# A minibinder against a leafhopper peptidoglycan recognition protein

The surface covered by this binder was a largely nonpolar helix, flanked by proline-containing loops, on peptidoglycan recognition protein 4-like isoform X1 of Macrosteles quadrilineatus. The 68-residue binder lay against it with its first and third helices. All structures and binding effects described here were predicted by computation, and none was measured.

Target sequence: MNKEIPPEELNELKTPTVEYTVVSRAGWGAQESKSSLKPLKHPIKNILMAFNTNVEDCTTKDECKERMRQLQQMHLDKGLPDMHYNFTVGGDGNIYEGRGWNYQPEPFKENSQFDETSICVGVLGDSNDPDPENPFPPLIHALYLANYGVEQKFMEDPYEFAEDEQKFDS

Starting binder: MSEEEIKKLMKIAYKFLKEIKKMSREELEELLEIVEKLIEKAEKEGETEFILFVLYVKRKLLKNALKQ

A model of the two together, with the target as the first chain:
Amino acid sequence: MNKEIPPEELNELKTPTVEYTVVSRAGWGAQESKSSLKPLKHPIKNILMAFNTNVEDCTTKDECKERMRQLQQMHLDKGLPDMHYNFTVGGDGNIYEGRGWNYQPEPFKENSQFDETSICVGVLGDSNDPDPENPFPPLIHALYLANYGVEQKFMEDPYEFAEDEQKFDS
Amino acid sequence: MSEEEIKKLMKIAYKFLKEIKKMSREELEELLEIVEKLIEKAEKEGETEFILFVLYVKRKLLKNALKQ
């Protein structure tokens, strides 16, 4: 089962050196999951983005932590065992841990796009107008998250096999 | 942008990220200069939103890599 990690090893489990931080569940004050979550099969094969989280934009770490707590409560109130998303990206430039790398996101009612090998990254708020100097911050952070997942062997390169088909025009 | 365009953008951007991680600082600086000129041209010629966003994302990835 889960072993307690000594404080020194916790410091060694920091995120990669790219310009973002993953704020843990403890870091934003997550409630415990209300029931068992379904395990996610590794290697993960897909990363999906969701732009409809129904919380207000946030631009500071304190604001985004509050949005995470609000989002979790909204989903718990709907009867879900925890928030939908494996991770979220805030307008403050941080990635927030939801269900993490080991549990399935909540399936959407009408989709068969989610399977046992996908993670879902939610975007806190809805202000996604591109800034030429900082285009699509949620997409950029999702790319770094995917790269980290591949480096840690949690997931396969989600795009490698689809790229080298010279048989396709364009 | 549509969901299909976002997925395509992510594919292009992720592949680009892998390529630039292999590059030296000098190569990154040269490529950034090229991307900046392509952005100027694309903006002046009124290219599609998708093409502009691809270039903007590439520029950001290069700038991030040079901060390392």

Each mutant was built from, and compared with, the incumbent, meaning the best design so far. Replaced residues always belong to the binder.

## The first helix against the target's helix

Carrying Tyr14 to Phe, the binder was predicted to attach more firmly, and this mutant became the incumbent. The first-helix ring still lay against the target's Leu143, Ala146, Asn147, Asp157 and Tyr159, but left Pro158. Shedding the hydroxyl may have suited this partly nonpolar site, although the pose also shifted, trading contacts along the helix.

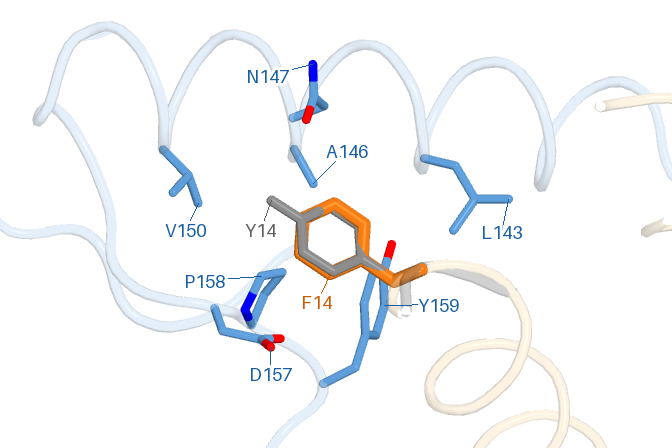
Tyr14 to Phe near the target's Leu143, Ala146 and Tyr159, with the old side chain gray, the new one orange and target residues blue. Dashes in these pictures mark polar contacts in a single prediction; the text counts only contacts that most of the models share.

Under Ala13 to Asn and Lys21 to Thr, predicted affinity went up, and both first-helix replacements were kept. Asn13 only grazed the target's Leu143, where alanine had nestled. Thr21 gave up lysine's salt bridge to the target's Glu151 and merely brushed the stretch from Thr15 to Val18. The pose moved, but these lighter contacts did not explain the gain.

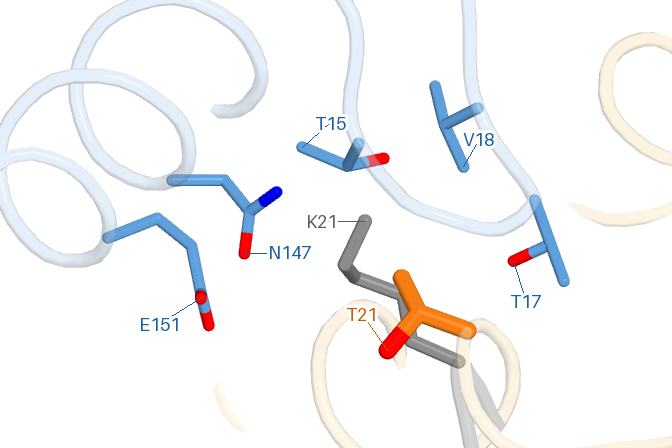
Lys21 to Thr with the target's Thr17, Asn147 and Glu151.

## Across the two contact helices

When Lys7 to Ser, Asn13 to Arg, Leu17 to Gly and Arg59 to Val went into the binder, predicted affinity fell steeply. No reliable complex emerged. Leu17 had covered the target's Leu143, Tyr144 and Asn147, and glycine offers no side chain and favors helices poorly. In the third helix, valine could not repeat Arg59's hydrogen bond to the target's Pro132 backbone. Either loss could have mattered.

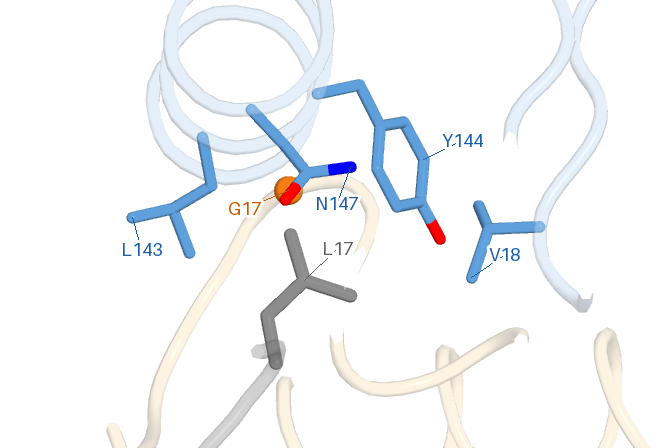
Leu17 to Gly, overlaid on the earlier pose, with the target's Leu143, Tyr144 and Asn147.

Glu4 to Pro, Met10 to His, Phe14 to His and Thr21 to Leu, set against the incumbent, left the incumbent far ahead in predicted binding. This first-helix mutant could not be placed with confidence. Met10 and Phe14 had shared the target's Leu143 and Tyr159, so polar histidines plausibly disturbed a greasy contact, while proline may have strained the helix.

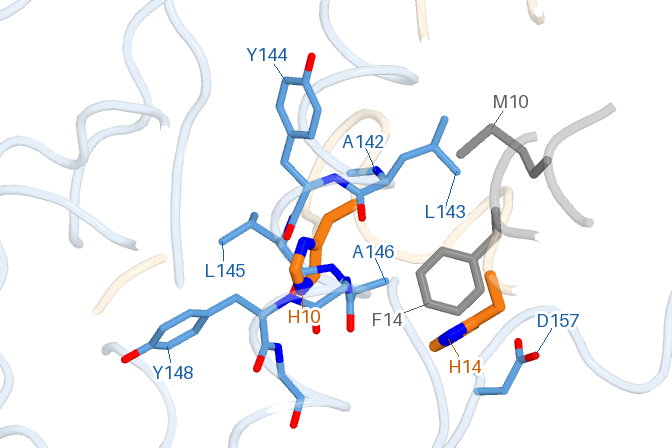
Phe14 to His and Met10 to His, overlaid on the earlier pose, near the target's Leu143, Ala146 and Asn147.

With Leu61 to Phe and Ala65 to Ser, the modelled association seemed to deteriorate sharply. The docking became uncertain. In the third helix, Leu61 had rested on the target's Leu143 and Tyr144, while Ala65 skimmed Thr17. A rigid ring may not have fitted leucine's space, though serine's part was not separated.

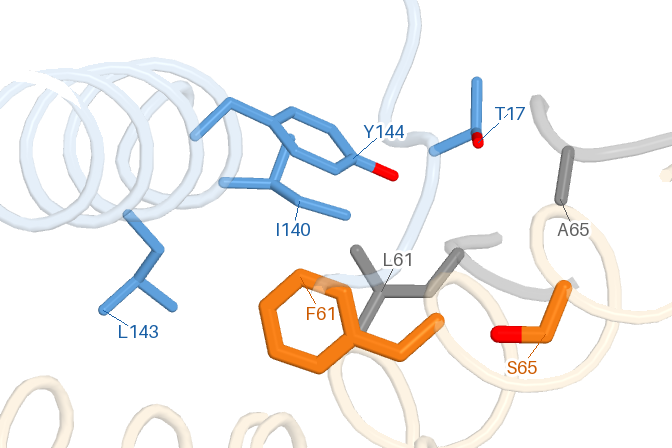
Leu61 to Phe and Ala65 to Ser with the target's Thr17, Leu143 and Tyr144.

Carrying Lys7 to Leu, Met10 to Asp, Phe14 to Tyr and Leu17 to Ala, the binder was expected to attach far less firmly. No dependable pose was found. Aspartate put a charge where methionine had met the target's Leu139 and Leu143, alanine shortened another nonpolar contact, and tyrosine undid the earlier gain. All three were plausible liabilities.

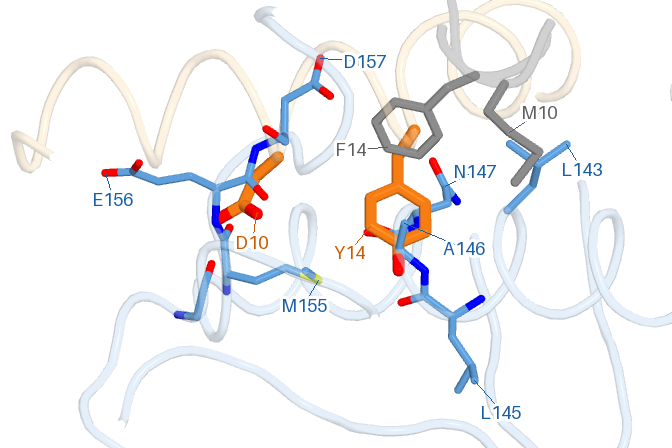
Phe14 to Tyr and Met10 to Asp, overlaid on the earlier pose, near the target's Leu143, Ala146 and Asp157.

Under Lys60 to His and Asn64 to Ser, both in the third helix, computed affinity went down. Histidine kept lysine's contact with the target's Ile140 but lost Asn134, and serine preserved the hydrogen bond to Tyr144. Lysine's longer reach may have been what was missed.

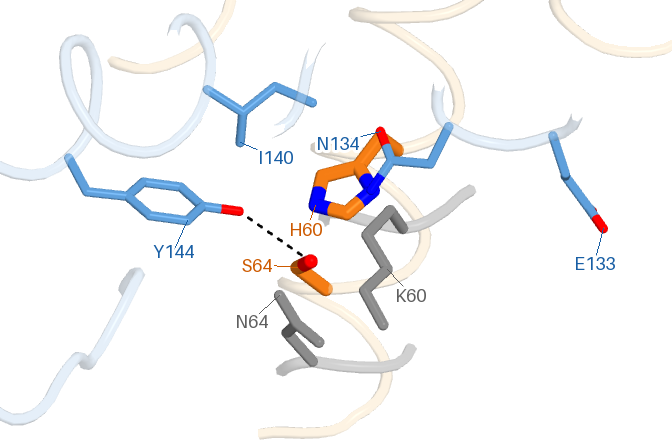
Lys60 to His and Asn64 to Ser with the target's Asn134, Ile140 and Tyr144.

When Glu4 to Ile, Lys7 to Met, Leu17 to Gln and Tyr56 to Trp were introduced, predicted affinity dropped a long way. The binder's placement was unresolved. Glutamine brought a polar amide to leucine's seat on the target's Leu143 and Tyr144, and tryptophan enlarged a third-helix ring that had lain on Pro132 and Pro135. Either might have spoiled the fit.

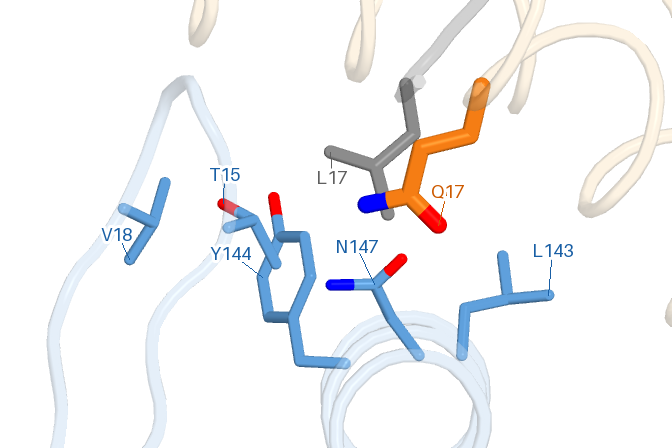
Leu17 to Gln with the target's Leu143, Tyr144 and Asn147.

Lys11 to Asn, Phe14 to Lys, Arg59 to Glu and Lys60 to His, compared with the incumbent, lost heavily in predicted binding. There was no trustworthy complex to inspect. Lys11 had lain along the target's Tyr159 and hydrogen-bonded to the Glu160 backbone, a long reach for asparagine. Charging position 14 and putting an acid near the target's Glu133 were probably also unhelpful.

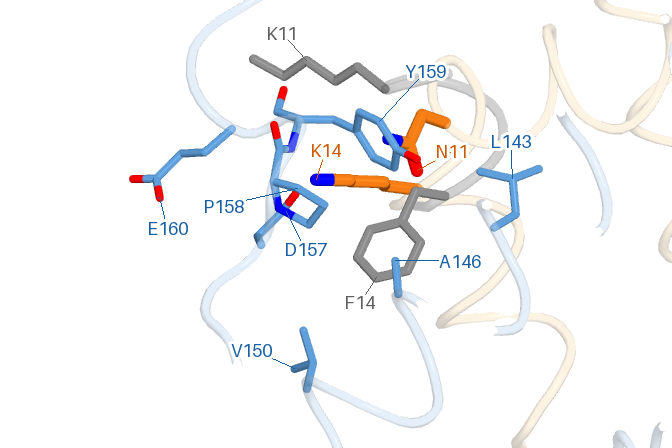
Lys11 to Asn and Phe14 to Lys, overlaid on the earlier pose, near the target's Leu143, Tyr159 and Glu160.

With Phe14 to Tyr and Tyr56 to Leu, the predicted association appeared much weaker. The pose shifted, and Tyr14 touched the target's Pro158 instead of Asp157. Leu56 retained the target's Pro135 but lost Pro132. Aromatic rings stack well on proline, so that loss may have compounded the hydroxyl's return.

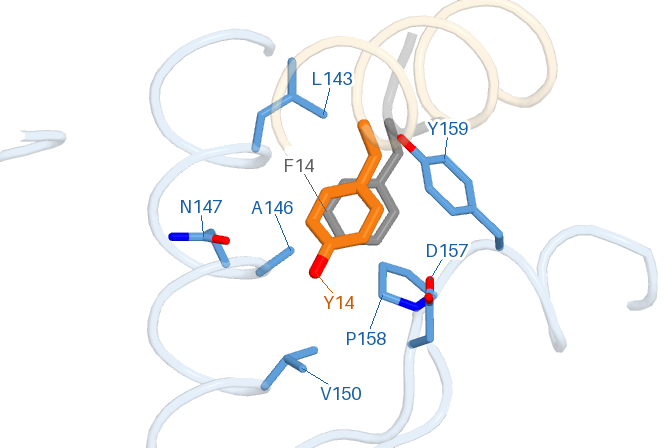
Phe14 to Tyr with the target's Leu143, Asp157 and Pro158.

Carrying Phe14 to Leu, Leu17 to Phe, Tyr56 to Val and Asn64 to Glu, the binder was predicted to hold on far more loosely. It found no convincing position. Exchanging ring and branched chain over the target's Leu143 preserved greasiness, hinting that shape mattered too. However, the binder's ring against Pro132 and its amide bonded to Tyr144 disappeared at the same time.

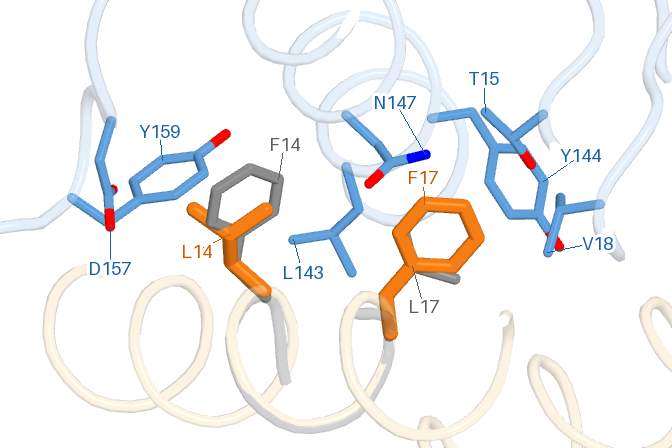
Phe14 to Leu and Leu17 to Phe, overlaid on the earlier pose, near the target's Leu143, Tyr144 and Tyr159.

## The first helix and the binder's edges

Under Phe14 to His and Thr21 to His, predicted affinity went down markedly. No pose was credible. Thr21 had scarcely met the target, whereas Phe14 had spanned the target's Leu143, Ala146 and Tyr159, making the smaller, more polar ring at 14 the likelier cause.

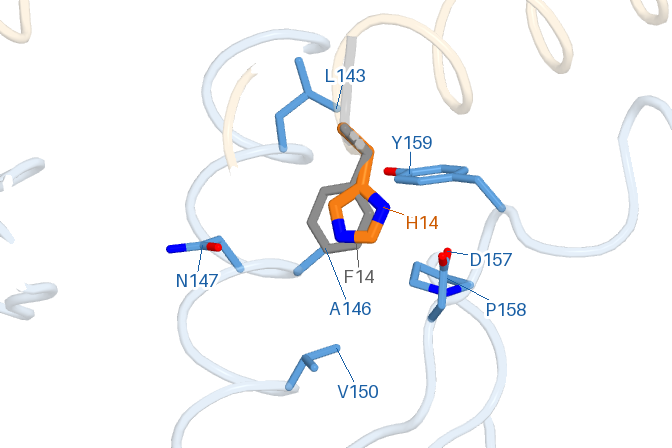
Phe14 to His, overlaid on the earlier pose, with the target's Leu143, Ala146 and Tyr159.

When Met10 to His was made alone, computed affinity fell greatly. The complex could no longer be modelled reliably. Methionine's flexible, nonpolar chain had fitted among the target's Leu139, Leu143 and Tyr159, where a stiff, polar ring presumably could not settle. This replacement could by itself account for the earlier mutant containing it.

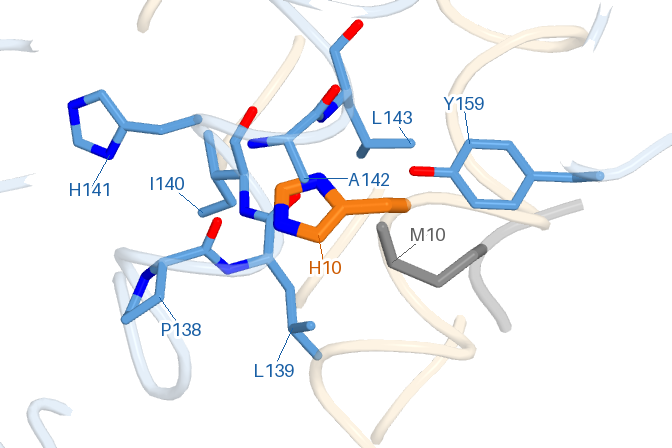
Met10 to His, overlaid on the earlier pose, with the target's Leu139, Leu143 and Tyr159.

Lys7 to Tyr versus the incumbent gave the incumbent a large predicted advantage. Lysine had only brushed the target's Ala162, whereas tyrosine pressed against both it and Tyr159. Yet the pose shifted, and the binder's Lys63 lost its salt bridge to the target's Glu133. The new local contact may have come at the expense of the wider fit.

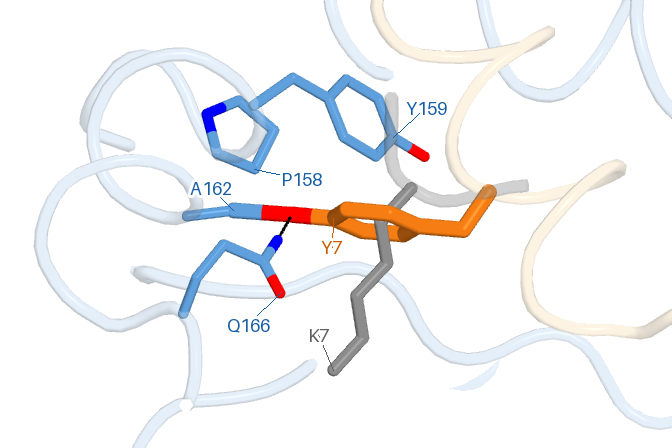
Lys7 to Tyr with the target's Tyr159 and Ala162.

With Glu3 to Ser, Ile6 to Met, Ser24 to Asn and Glu26 to Lys, the modelled association seemed to improve greatly, giving a new incumbent. Unlike glutamate, Ser3 engaged the target, touching Phe51 and hydrogen-bonding to Glu163. Met6 lay against Phe51 and Leu139, where isoleucine had just grazed Leu139. The binder resettled, bringing its Lys7 and Met10 onto the target's Phe161. Loop residue 24 and second-helix residue 26 made no steady contact, so the first-helix pair probably mattered most, perhaps by removing an acid near Glu163 and extending the nonpolar contact.

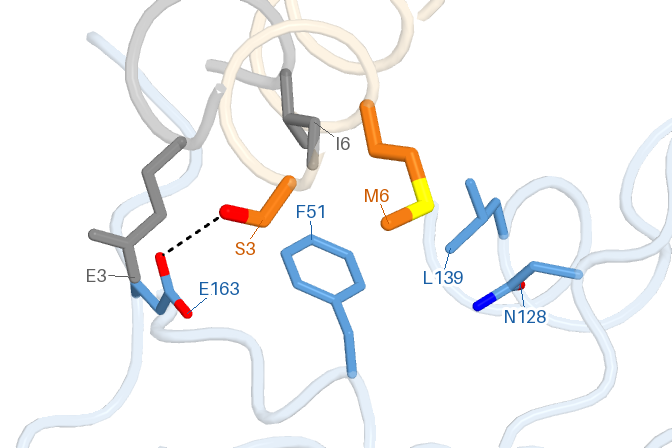
Ile6 to Met and Glu3 to Ser with the target's Phe51, Leu139 and Glu163.

Carrying Glu5 to Asp and Glu19 to Met, the binder was expected to attach much less firmly. Neither first-helix position steadily touched the target, before or after. The target's Phe136 exchanged the binder's Met1 for Met6, and the binder's Phe14 left the target's Pro158, but these changes hardly explained so large a loss.

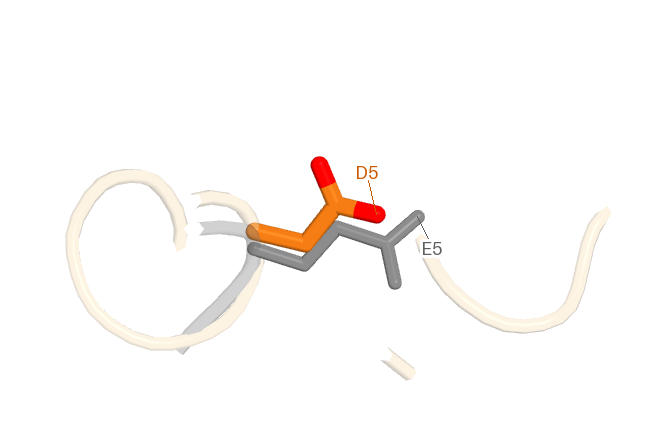
Glu5 to Asp, with the old binder overlaid on the new pose and no target residue near enough to draw.

## Along the target's loops

Under Glu5 to Asp, Lys15 to Glu, Phe53 to Asn and Lys67 to Ala, predicted affinity rose, and all four were carried forward. Third-helix Asn53 kept only the target's Phe136, giving up Pro130, Asp131, Pro132 and Pro135. Glu15 sat near the target's like-charged Asp157, and positions 5 and 67 stayed clear. The binder's Lys11 gained a hydrogen bond to the target's Pro158 backbone, but the contacts otherwise offered little explanation.

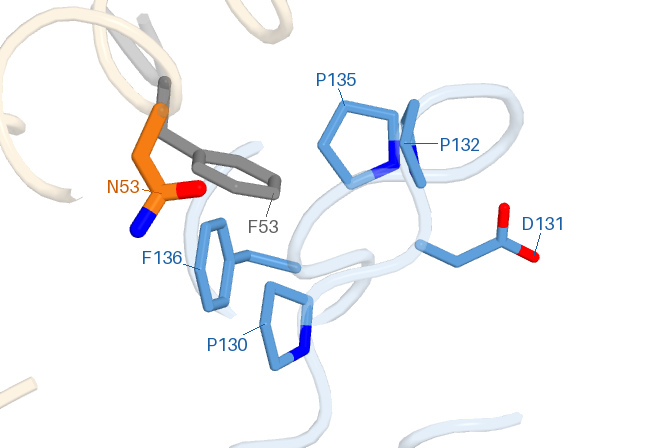
Phe53 to Asn with the target's Pro130, Pro132, Pro135 and Phe136.

When Lys18 to Phe and Asn24 to Gln were put in, predicted affinity fell sharply. No secure pose remained. First-helix Lys18 had formed a salt bridge with the target's Asp157, which phenylalanine cannot do. Since Asn24 had made no lasting contact, the lost charge pair was the likelier reason.

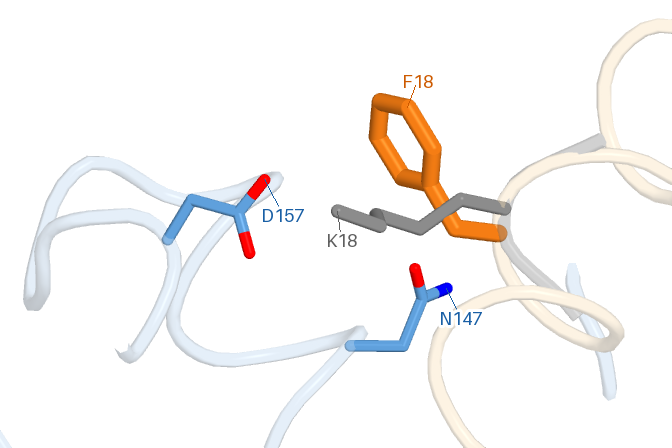
Lys18 to Phe, overlaid on the earlier pose, with the target's Asn147 and Asp157.

Met6 to Tyr, Phe14 to Val, Asn24 to Tyr and Lys63 to Gln trailed the incumbent badly in predicted binding. The arrangement of the complex was doubtful. Valine was probably too short to bridge the target's Leu143, Pro158 and Phe161 as phenylalanine had, and tyrosine may have crowded methionine's place between Phe51 and Leu139.

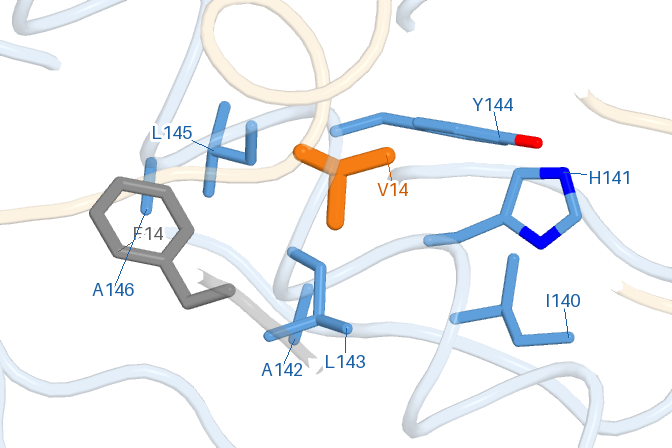
Phe14 to Val, overlaid on the earlier pose, near the target's Leu143 and Ala146.

## The interface as a whole

The best design was the mutant that introduced Asp5, Glu15, Asn53 and Ala67. It was predicted to bind far better than the start, with a confidently modelled interface.

Final binder: MSSEDMKKLMKINFEFLKEITKMNRKELEELLEIVEKLIEKAEKEGETEFILNVLYVKRKLLKNALAQ

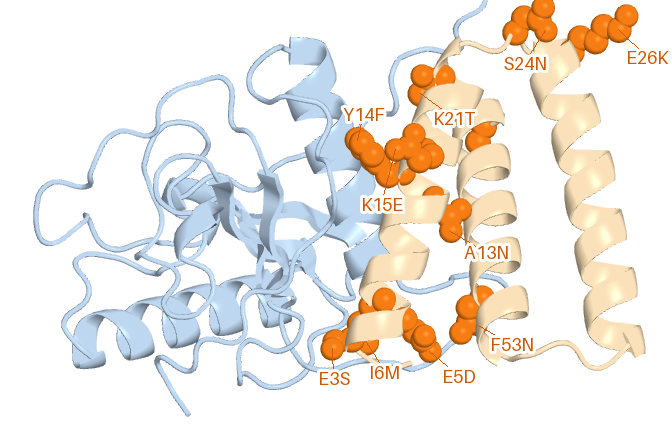
The final complex, with the target pale blue, the binder pale orange and side chains that differ from the start as orange spheres.

The predictions favored a nonpolar stripe on the binder's first helix, with Met6, Met10, Phe14 and Leu17 covering the target's Phe51, Leu139, Leu143, Tyr144 and Phe161. Single replacements supported methionine over histidine at 10 and phenylalanine over tyrosine at 14. They also supported lysine over tyrosine at the neighboring position 7.

The other preferences rested on combined replacements and were less certain. They included small, polar Ser3 beside the target's Glu163 and positive Lys18 beside its Asp157. On the third helix, the favored designs kept aromatic Tyr56 on the target's prolines, long basic side chains at 59 and 60, and Leu61 and hydrogen-bonding Asn64 at the target's Tyr144. The predictions argued against polar, charged or shortened side chains in the stripe, and against adding rings merely to enlarge a contact.